# Side-chain changes in a minibinder against CSUB_C1660

The target is protein CSUB_C1660 from the TACK group.

Target sequence: MQLVQLARRAVETFLETGNLEKAPAADWLMEKRGVFVSIYTYPDKELRGCIGYPLPTLPLGEATVRAAVASAVEDPRFPPLSPDELPHVVFEVSVLSKPVEIDVSNRKSLPDLVEVGVDGLIIETPLGSGLLLPQVPVEYGWNAEEFLSHLCIKAGLNPTYWLHGKMRLLKFTADVFAEERPGARFLLRGLSRENVDTLGCLRHRAWACHALLRGC

Starting binder sequence: MKRLRRYRKRWRKLYKRFKKLFKEFFKKALKKFPKAKDEKKYKEYRKFMEKFFEKKGFTFEEVQDLIELFMREDPKEYEELYKEYKKALKK

In silico complex, binder last:
């Protein structure tokens, strides 16, 4: 079973019964991973909902089910998805890699350790934490230094925090799995600068793929 | 379905209010912390943000989520605000 099929079925089950489907007990679905589920209208490819759990706190299967349902009915930008809309939408699941810590001992060289178009970033500090997905700096045309500054702003921190503040900095990548048409799937492998641009052009323009309410 | 139109209307009103407040906050923060380089100034910045938004009815977590939403929903408006910050750093 593909993640997009699980996301679609989770929404179908919820709209029909009001219950969250239990994810299958496969080993790869038990690994804790960050995930986002996006829903787009078809064939127009307009954003219809996008919620996720960026930190790897839930098993992938459970996270996908919860994010799919949240994207369908809890995204405050849109009315809840109705059952008659399901044949007219496509699902996308973005799976985040496990974050890897970046050595922050040389702050002026930190931009050299970040690859725009490939890396998402997490900053953790005593004063706040934040995350930005790999596509964000590409959408804005930010260089790595700007990416770091905006990560600080997102975390509620002074934009210079990454230069001098006490922090952990982590990076991750994202794999995107998307339906080509309602109920059909294809696999996109990894995010690169070209892949992020293609996804932006094909799927959404500048919409946030983000959980507004953490932890439900 | 009709209750969800109300929910979406209230959400857009909240977001529009947040954008105005964030611009006000950020301009004030530029004046107070233009060259912050140490943990004391970083703590003061965080306290300033927290108090500013708490007085307006926003939790810190809500502010973080709404900043990201601002970045993604209104990128041109957000970029103009950031450009003003970059100019202030050159002085």
């Amino acid at each position: 079973m593909q993640l997009v099929q699980l996301a679609r079925r989770a929404v179908e089950t919820f709209l029909e019964t009001g219950n969250l489907e239990k994810a299958p007990a496969a080993d790869w679905l038990m690994e804790k991973r960050g995930v986002f589920v996006s829903i787009y209208t078809y064939p127009d490819k307009e954003l219809r909902g996008c919620i996720g759990y960026p930190l790897p706190t839930l098993p992938l299967g459970e996270a996908t089910v919860r994010a799919a349902v949240a994207s369908a009915v809890e995204d405050p930008r849109f009315p809840p998805l109705s059952p008659d809309e399901l044949p007219h939408v496509v699902f996308e699941v973005s799976v985040l890699s496990k974050p890897v810590e970046i050595d922050v001992s040389n702050r002026k060289s930190l931009p050299d350790l970040v690859e725009v178009g490939v890396d998402g970033l997490i900053i953790e500090t005593p004063l706040g934490s934040g995350l930005l997905l790999p596509q964000v700096p590409v959408e804005y045309g930010w260089n790595a230094e700007e990416f770091l500054s905006h990560l600080c702003i997102k975390a509620g921190l002074n934009p210079t925090y990454w230069l001098h503040g006490k922090m952990r900095l982590l990076k991750f990548t994202a794999d995107v799995f998307a339906e080509e048409r309602p109920g059909a799937r294809f696999l996109l492998r990894g995010l690169s600068r070209e892949n992020v641009d293609t996804l932006g052009c094909l799927r959404h323009r500048a919409w946030a793929c983000h959980a507004l309410l953490r932890g439900c | 379905m009709k209750r969800l139109r109300r929910y979406r209307k209230r959400w857009r009103k909240l977001y529009k209010r947040f954008k105005k407040l964030f611009k006000e906050f950020f301009k004030k923060a530029l004046k107070k912390f233009p060259k912050a380089k140490d943990e004391k100034k970083y703590k003061e910045y965080r306290k300033f943000m927290e108090k500013f938004f708490e007085k307006k009815g926003f939790t810190f977590e809500e502010v973080q989520d709404l900043i990201e939403l601002f970045m993604r929903e209104d990128p041109k408006e957000y970029e103009e605000l950031y450009k003003e910050y970059k100019k202030a750093l050159k002085k």

All structures and binding effects described here are computed predictions, not laboratory measurements.

(1) For R8->S + M49->F, predicted binding is improved relative to the starting design. Binder loop residue R8 only grazes target F78, whereas S8 makes a backbone-to-backbone hydrogen bond with target R77. Nearby, binder R6 gains a salt bridge to target E46 and a hydrogen bond to the target L47 backbone. In helix 2, F49 rests on target G156 as methionine did. A better-seated loop may explain the gain, although neither change is tested alone. This variant becomes the working design.

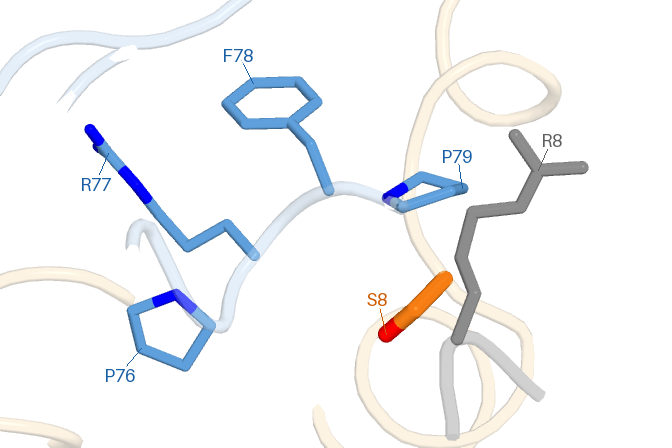
R8->S beside target P76, R77, F78 and P79, with the old side chain gray, the new one orange and target residues blue. These views use one predicted model apiece and draw its polar contacts as dashes; the text counts only contacts that most of the models share.

(2) The pair A36->T + Y45->Q weakens predicted affinity, so the working design stands. Binder position 36 keeps its backbone hydrogen bond to target T160. In helix 2, Y45 lies across target L157, N158 and P159, while glutamine reaches only N158, adding a hydrogen bond there. The narrower coverage may matter, but so may fitting a branched threonine into the binder loop.

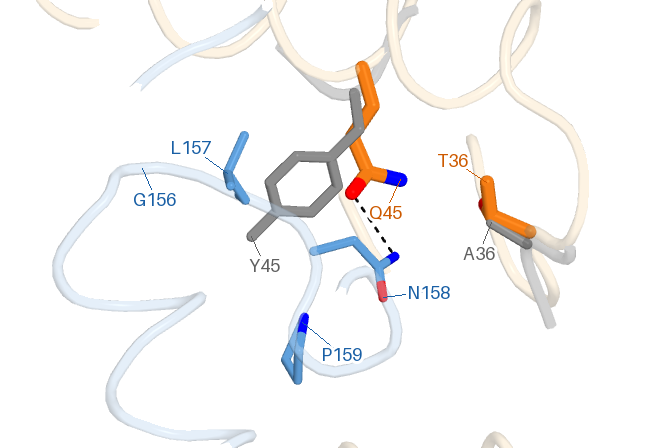
Y45->Q + A36->T with target G156, L157, N158 and P159.

(3) Consider R72->Q + Y82->D, which is predicted to worsen binding greatly and is not kept. In binder helix 3, position 72 loses its backbone hydrogen bond to target Y140. In helix 4, Y82 covers target S149, H150 and I153, whereas aspartate retains only H150 and sits near target E146. Lost packing and repulsion between the two acids plausibly contribute.

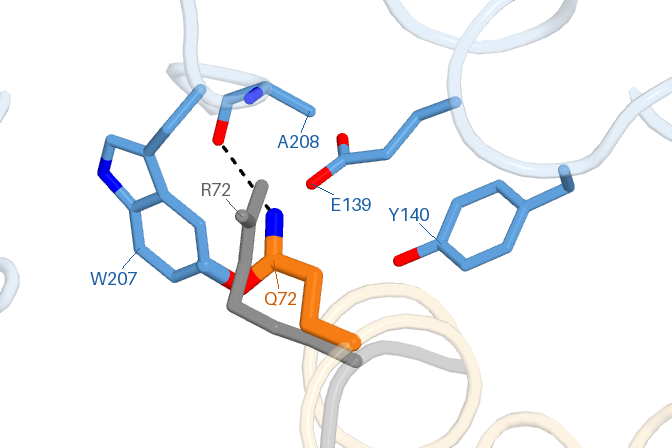
R72->Q with target E139, Y140, W207 and A208.

(4) When R6->Q + Q64->R + D65->N + L89->F is introduced into the working design, modelled binding declines sharply. Binder Q6 cannot keep the salt bridge to target E46. Binder Q64 hydrogen-bonds to the backbones of target S129 and K154; arginine loses both bonds and brings a positive charge near that lysine. These electrostatic costs may outweigh the new packing of N65 on target R77 and of F89 on target N158 and T160. The variant is dropped.

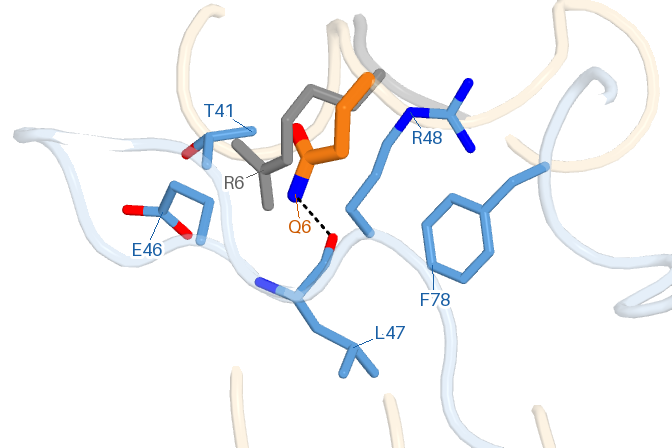
R6->Q with target E46, L47, R48 and F78.

(5) Y7->P + M71->F leaves predicted binding about unchanged, and neither change is adopted. Proline in the binder loop keeps target F78 but releases target R77, and binder R6 loses its salt bridge. In helix 3, M71 lies against target Y140 and W142; phenylalanine contacts target L132 and W142 and bonds to Y140 through its backbone. Gains and losses may cancel.

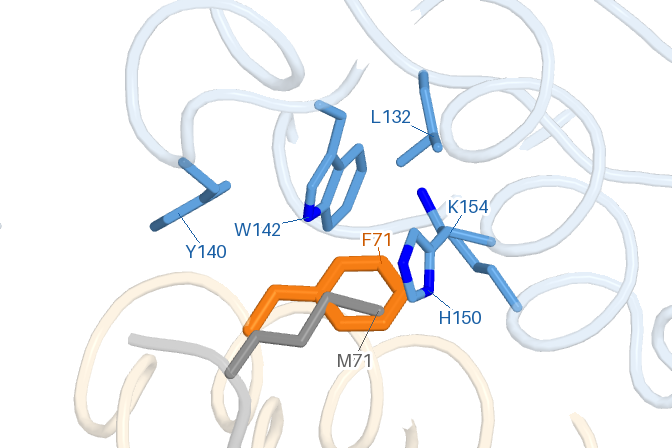
M71->F with target L132, Y140 and W142.

(6) For Y7->E + R46->Q, predicted binding is greatly weakened relative to the working design. Binder Y7 rests against target R77 and F78, but glutamate finds no stable partner, and neighboring R6 lets go of target E46 and L47. In binder helix 2, Q46 still touches target L127 but lacks arginine's hydrogen bond to its backbone. Either site could account for the decline.

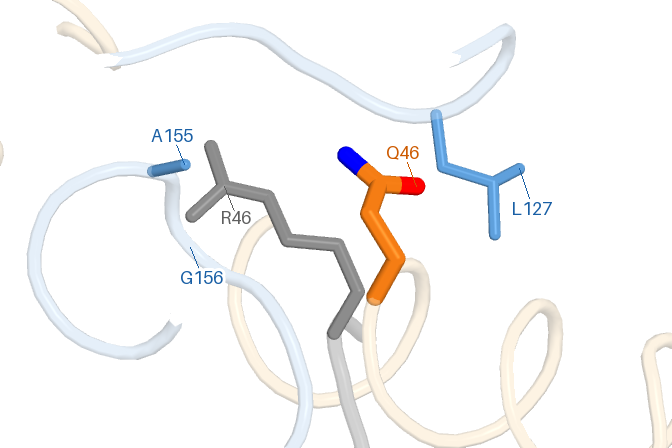
R46->Q with target L127, A155 and G156.

(7) The combination Y42->Q + F49->Q + Y78->F + Y82->F weakens computed affinity by a large margin. Y42, in binder helix 2, spans target N158, T160, Y161, H164 and G165, of which glutamine keeps only Y161. Binder Q49 remains on target G156. In helix 4, both phenylalanines broaden their packing, although position 78 loses its hydrogen bond to target H150. The loss at position 42 is the most visible, but its share is not isolated.

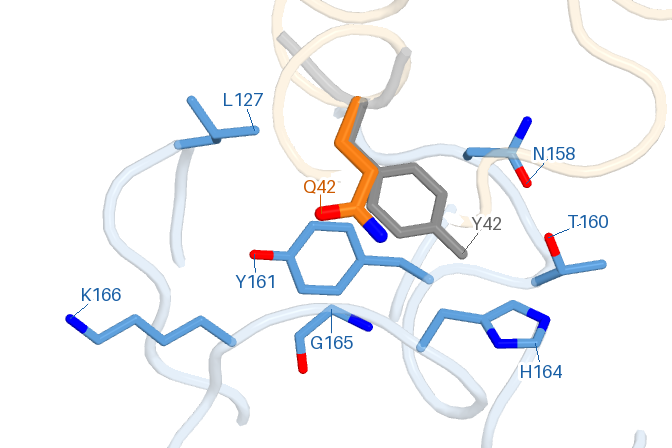
Y42->Q with target N158, T160, Y161, H164 and G165.

(8) Consider S8->R + K37->L + F49->Q + Y78->F, which is expected to worsen binding substantially. Binder R8 gives up the backbone bond to target R77 and takes over target E46 and L47 from binder R6, so its salt bridge merely replaces another. Binder L37 only brushes target H164, where lysine packed. Q49 again stays on target G156, and binder F78 again lacks the hydrogen bond to target H150. Those last two changes recur from variant 7, so they may also contribute.

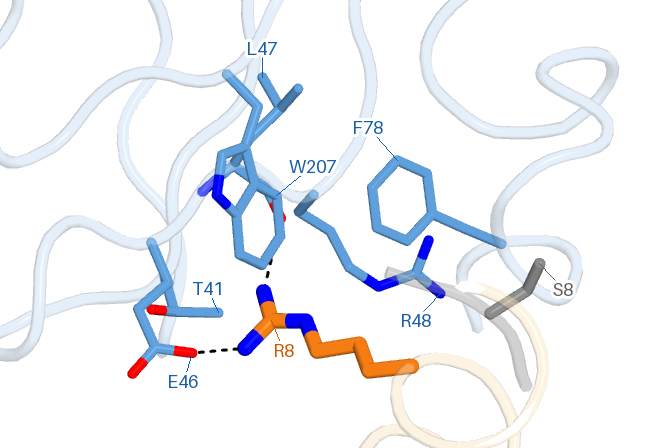
S8->R, with the old binder laid onto the new pose, near target E46, L47 and F78.

(9) When Y42->E + Y82->L is introduced, predicted binding falls steeply. Binder E42 touches target Y161 and hydrogen-bonds to target H164, but abandons N158, T160 and G165 on the same patch. The backbone bonds from binder F33 and A36 to this patch also disappear. Binder L82 holds target H150 and I153 but not S149. Both replacements appear to cover less surface than the rings did.

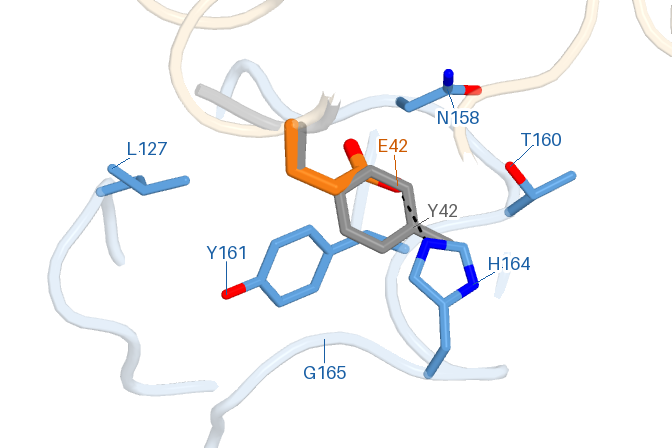
Y42->E with target N158, T160, Y161 and H164.

(10) F22->Q + Y42->E weakens modelled binding. Position 22 in binder helix 1 is scarcely in contact with target I153 as either residue. Binder E42 repeats its reduced footprint, and the same F33 and A36 backbone bonds are lost. This points toward the missing tyrosine, although replacing a hydrophobic F22 could also disturb the binder's own fold.

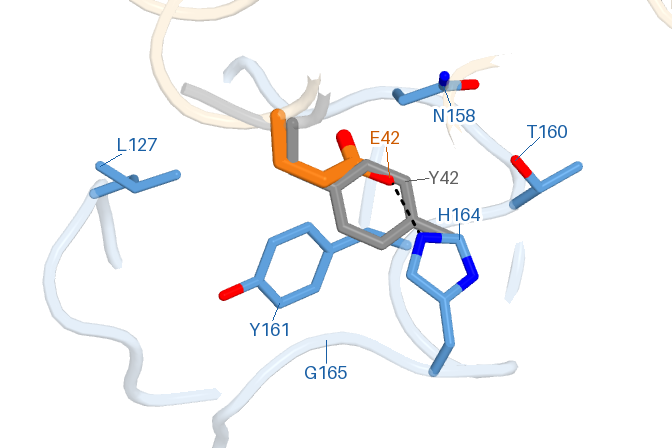
Y42->E with target L127, T160, Y161, H164 and G165.

(11) For F22->M + F26->L + K37->G + R46->E, predicted binding is far weaker than in the working design. Beforehand, binder F22 grazes target I153, F26 packs against it, K37 lies on target H164 and R46 bonds to the target L127 backbone. The variant cannot be placed reliably on the target, so no new contacts explain the result. Charge reversal at position 46 is one possible cause, since glutamate cannot donate arginine's hydrogen bond.

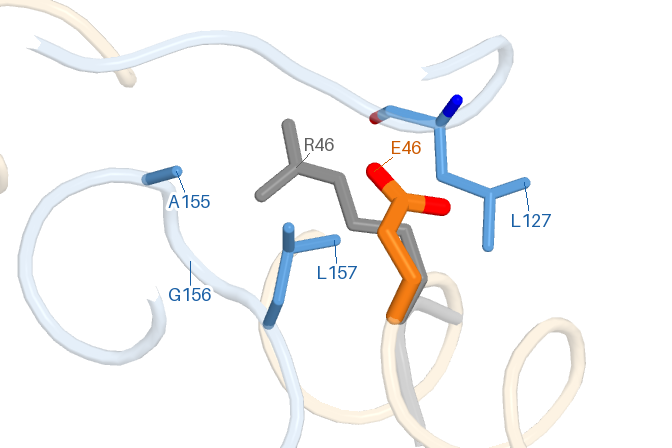
R46->E with target L127, A155, G156 and L157.

(12) The pair S8->D + Y45->M greatly weakens predicted affinity. Binder D8 loses the backbone bond to target R77 and forms no salt bridge with it, despite the complementary charge. Binder M45 retains target N158 but not L157 or P159, and the backbone bonds from binder F33 and A36 are lost. Loosening two separate patches together may explain the size of the effect.

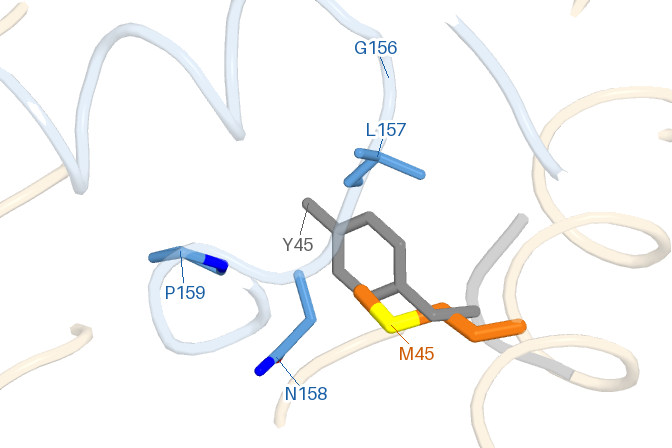
Y45->M with target L157, N158 and P159.

(13) Consider K43->F + Y82->L, which is predicted to worsen binding. In binder helix 2, phenylalanine touches target L127 just as lysine does and gains no further partner. Leucine at binder position 82 again keeps target H150 and I153 while losing S149. That small difference suggests a preference for a ring at 82, though a cost from F43 is not excluded.

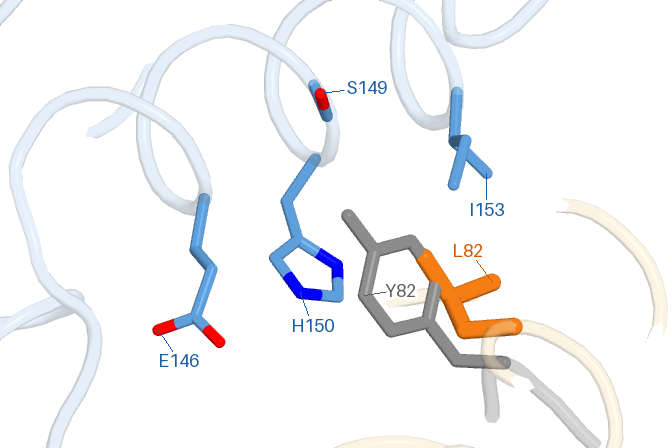
Y82->L with target E146, S149, H150 and I153.

(14) When Y45->Q + F60->R + E68->S + R72->K is introduced, computed binding holds roughly steady, and the working design is retained. Binder Q45 again narrows to target N158. In helix 3, R60 loses phenylalanine's contact with target A155, S68 replaces the salt bridge to target K154 with a hydrogen bond, and K72 preserves the backbone bond to target Y140. These positions appear tolerant in combination, perhaps helped by new bonds from binder E39 and R46. Y45->Q therefore need not be the cause of the decline in variant 2.

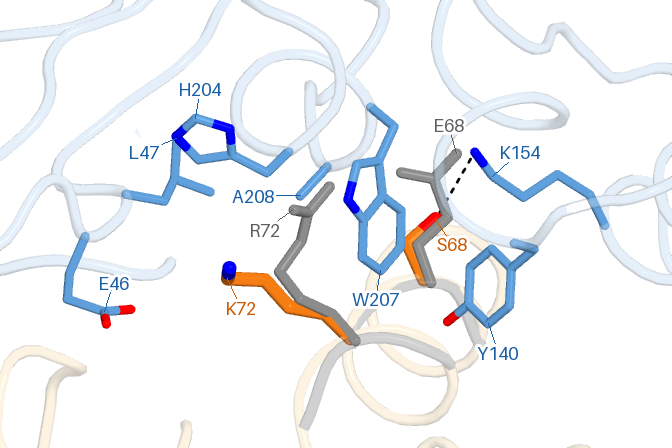
R72->K + E68->S with target Y140, K154, H204 and W207.

(15) Y42->S + I67->N weakens predicted binding. Binder S42 hydrogen-bonds to target N158 and touches target Y161, but no longer reaches the rest of tyrosine's patch. In helix 3, I67 lies against target I153 and K154, whereas polar asparagine only skims I153. Both changes remove packing, and either may be responsible.

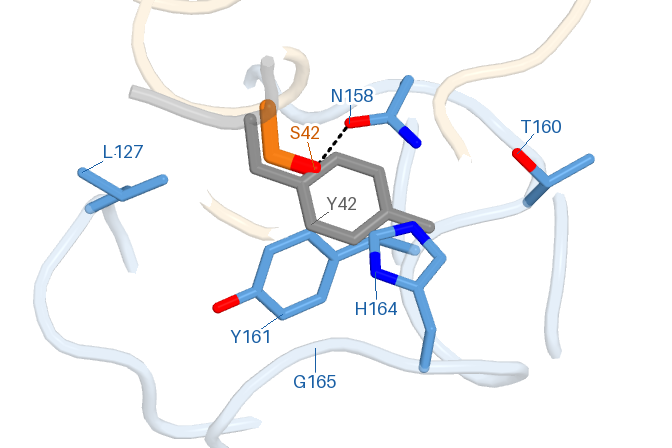
Y42->S with target N158, T160, Y161 and H164.

(16) For Y42->D + R46->Q, modelled binding is weakened relative to the working design. Like glutamate, aspartate at binder position 42 contacts only target Y161 and H164. Binder Q46 again loses the hydrogen bond to the target L127 backbone. The decline is milder than in variant 6, which shares R46->Q, suggesting that Y7->E carries part of that earlier loss.

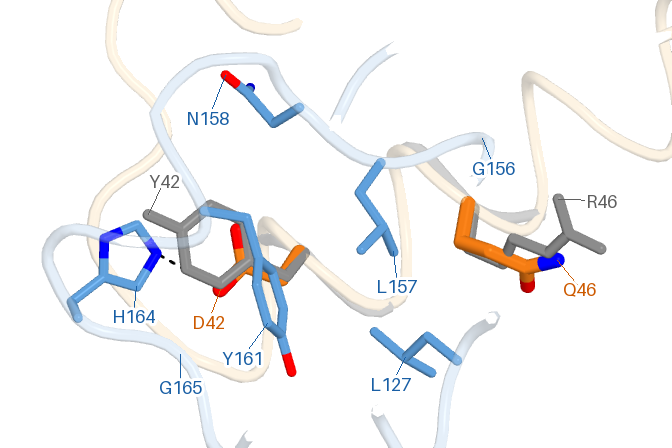
Y42->D + R46->Q with target L127, N158, Y161 and H164.

(17) The combination L30->I + K37->L + E68->D + Y82->F improves predicted affinity, and all four changes are kept. Binder position 30 has no lasting target contact either way, and L37 rests on target H164 as lysine did. The shorter D68 preserves the salt bridge to target K154 and adds packing on target W207. Binder F82 keeps tyrosine's contacts and adds target E146. Binder M71 also reaches target W207, while R72 exchanges its bond to target Y140 for one to the target H204 backbone. This wider engagement of helix 3 may outweigh the hydrogen bonds lost at target T160, but no single change can be credited.

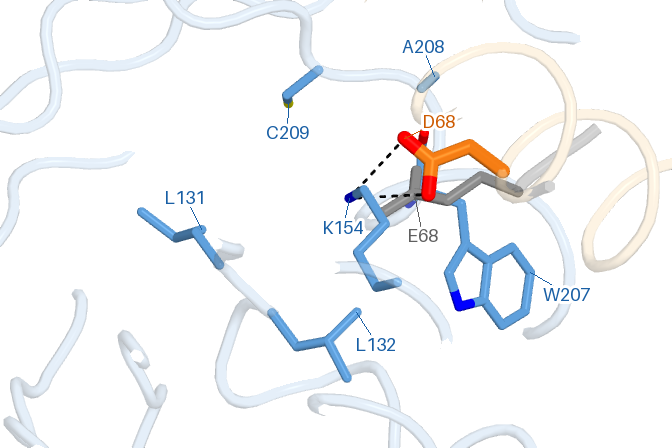
E68->D with target L132, K154, W207 and A208.

Variant 17 is the best design overall, carrying R8->S + L30->I + K37->L + M49->F + E68->D + Y82->F. It is predicted to bind far better than the starting design, and its interface is modelled with confidence.

Final binder sequence: MKRLRRYSKRWRKLYKRFKKLFKEFFKKAIKKFPKALDEKKYKEYRKFFEKFFEKKGFTFEEVQDLIDLFMREDPKEYEELFKEYKKALKK

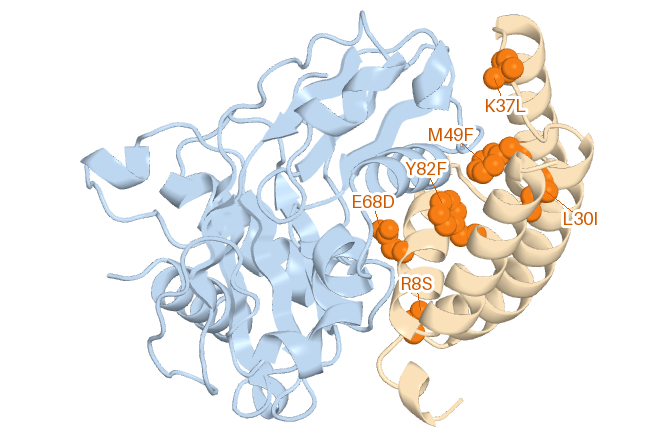
The final complex, with the target pale blue, the binder pale orange and side chains that differ from the start as orange spheres.

The predictions favor a binder that lays aromatic side chains over the target's S149 to G165 stretch, although every positional preference is inferred from combined changes. The most consistent case is tyrosine at binder position 42, against target N158, Y161, H164 and G165: every variant with a smaller polar or acidic residue there fares worse. Position 82 suits a ring over target S149, H150 and I153, with the hydroxyl apparently dispensable. Binder F26, Y45, F49 and Y78 complete this surface, though Y45 is replaceable in at least one setting.

Around that surface, the predictions favor a binder loop with R6 paired to target E46, Y7 against target R77 and F78, and a small serine at position 8 bonded to the R77 backbone. They also favor hydrogen-bond donors facing the target backbone, namely binder R46 at L127 and Q64 at S129 and K154. Position 68 suits a polar partner for target K154, with aspartate in the best design and serine tolerated.

Changes to avoid, on these predictions, are acids at binder positions 7, 8, 42, 46 and 82, leucine in place of the ring at 82, and a positive charge at 64 beside target K154. Trading the broad packing of Y42 for a new hydrogen bond is also disfavored.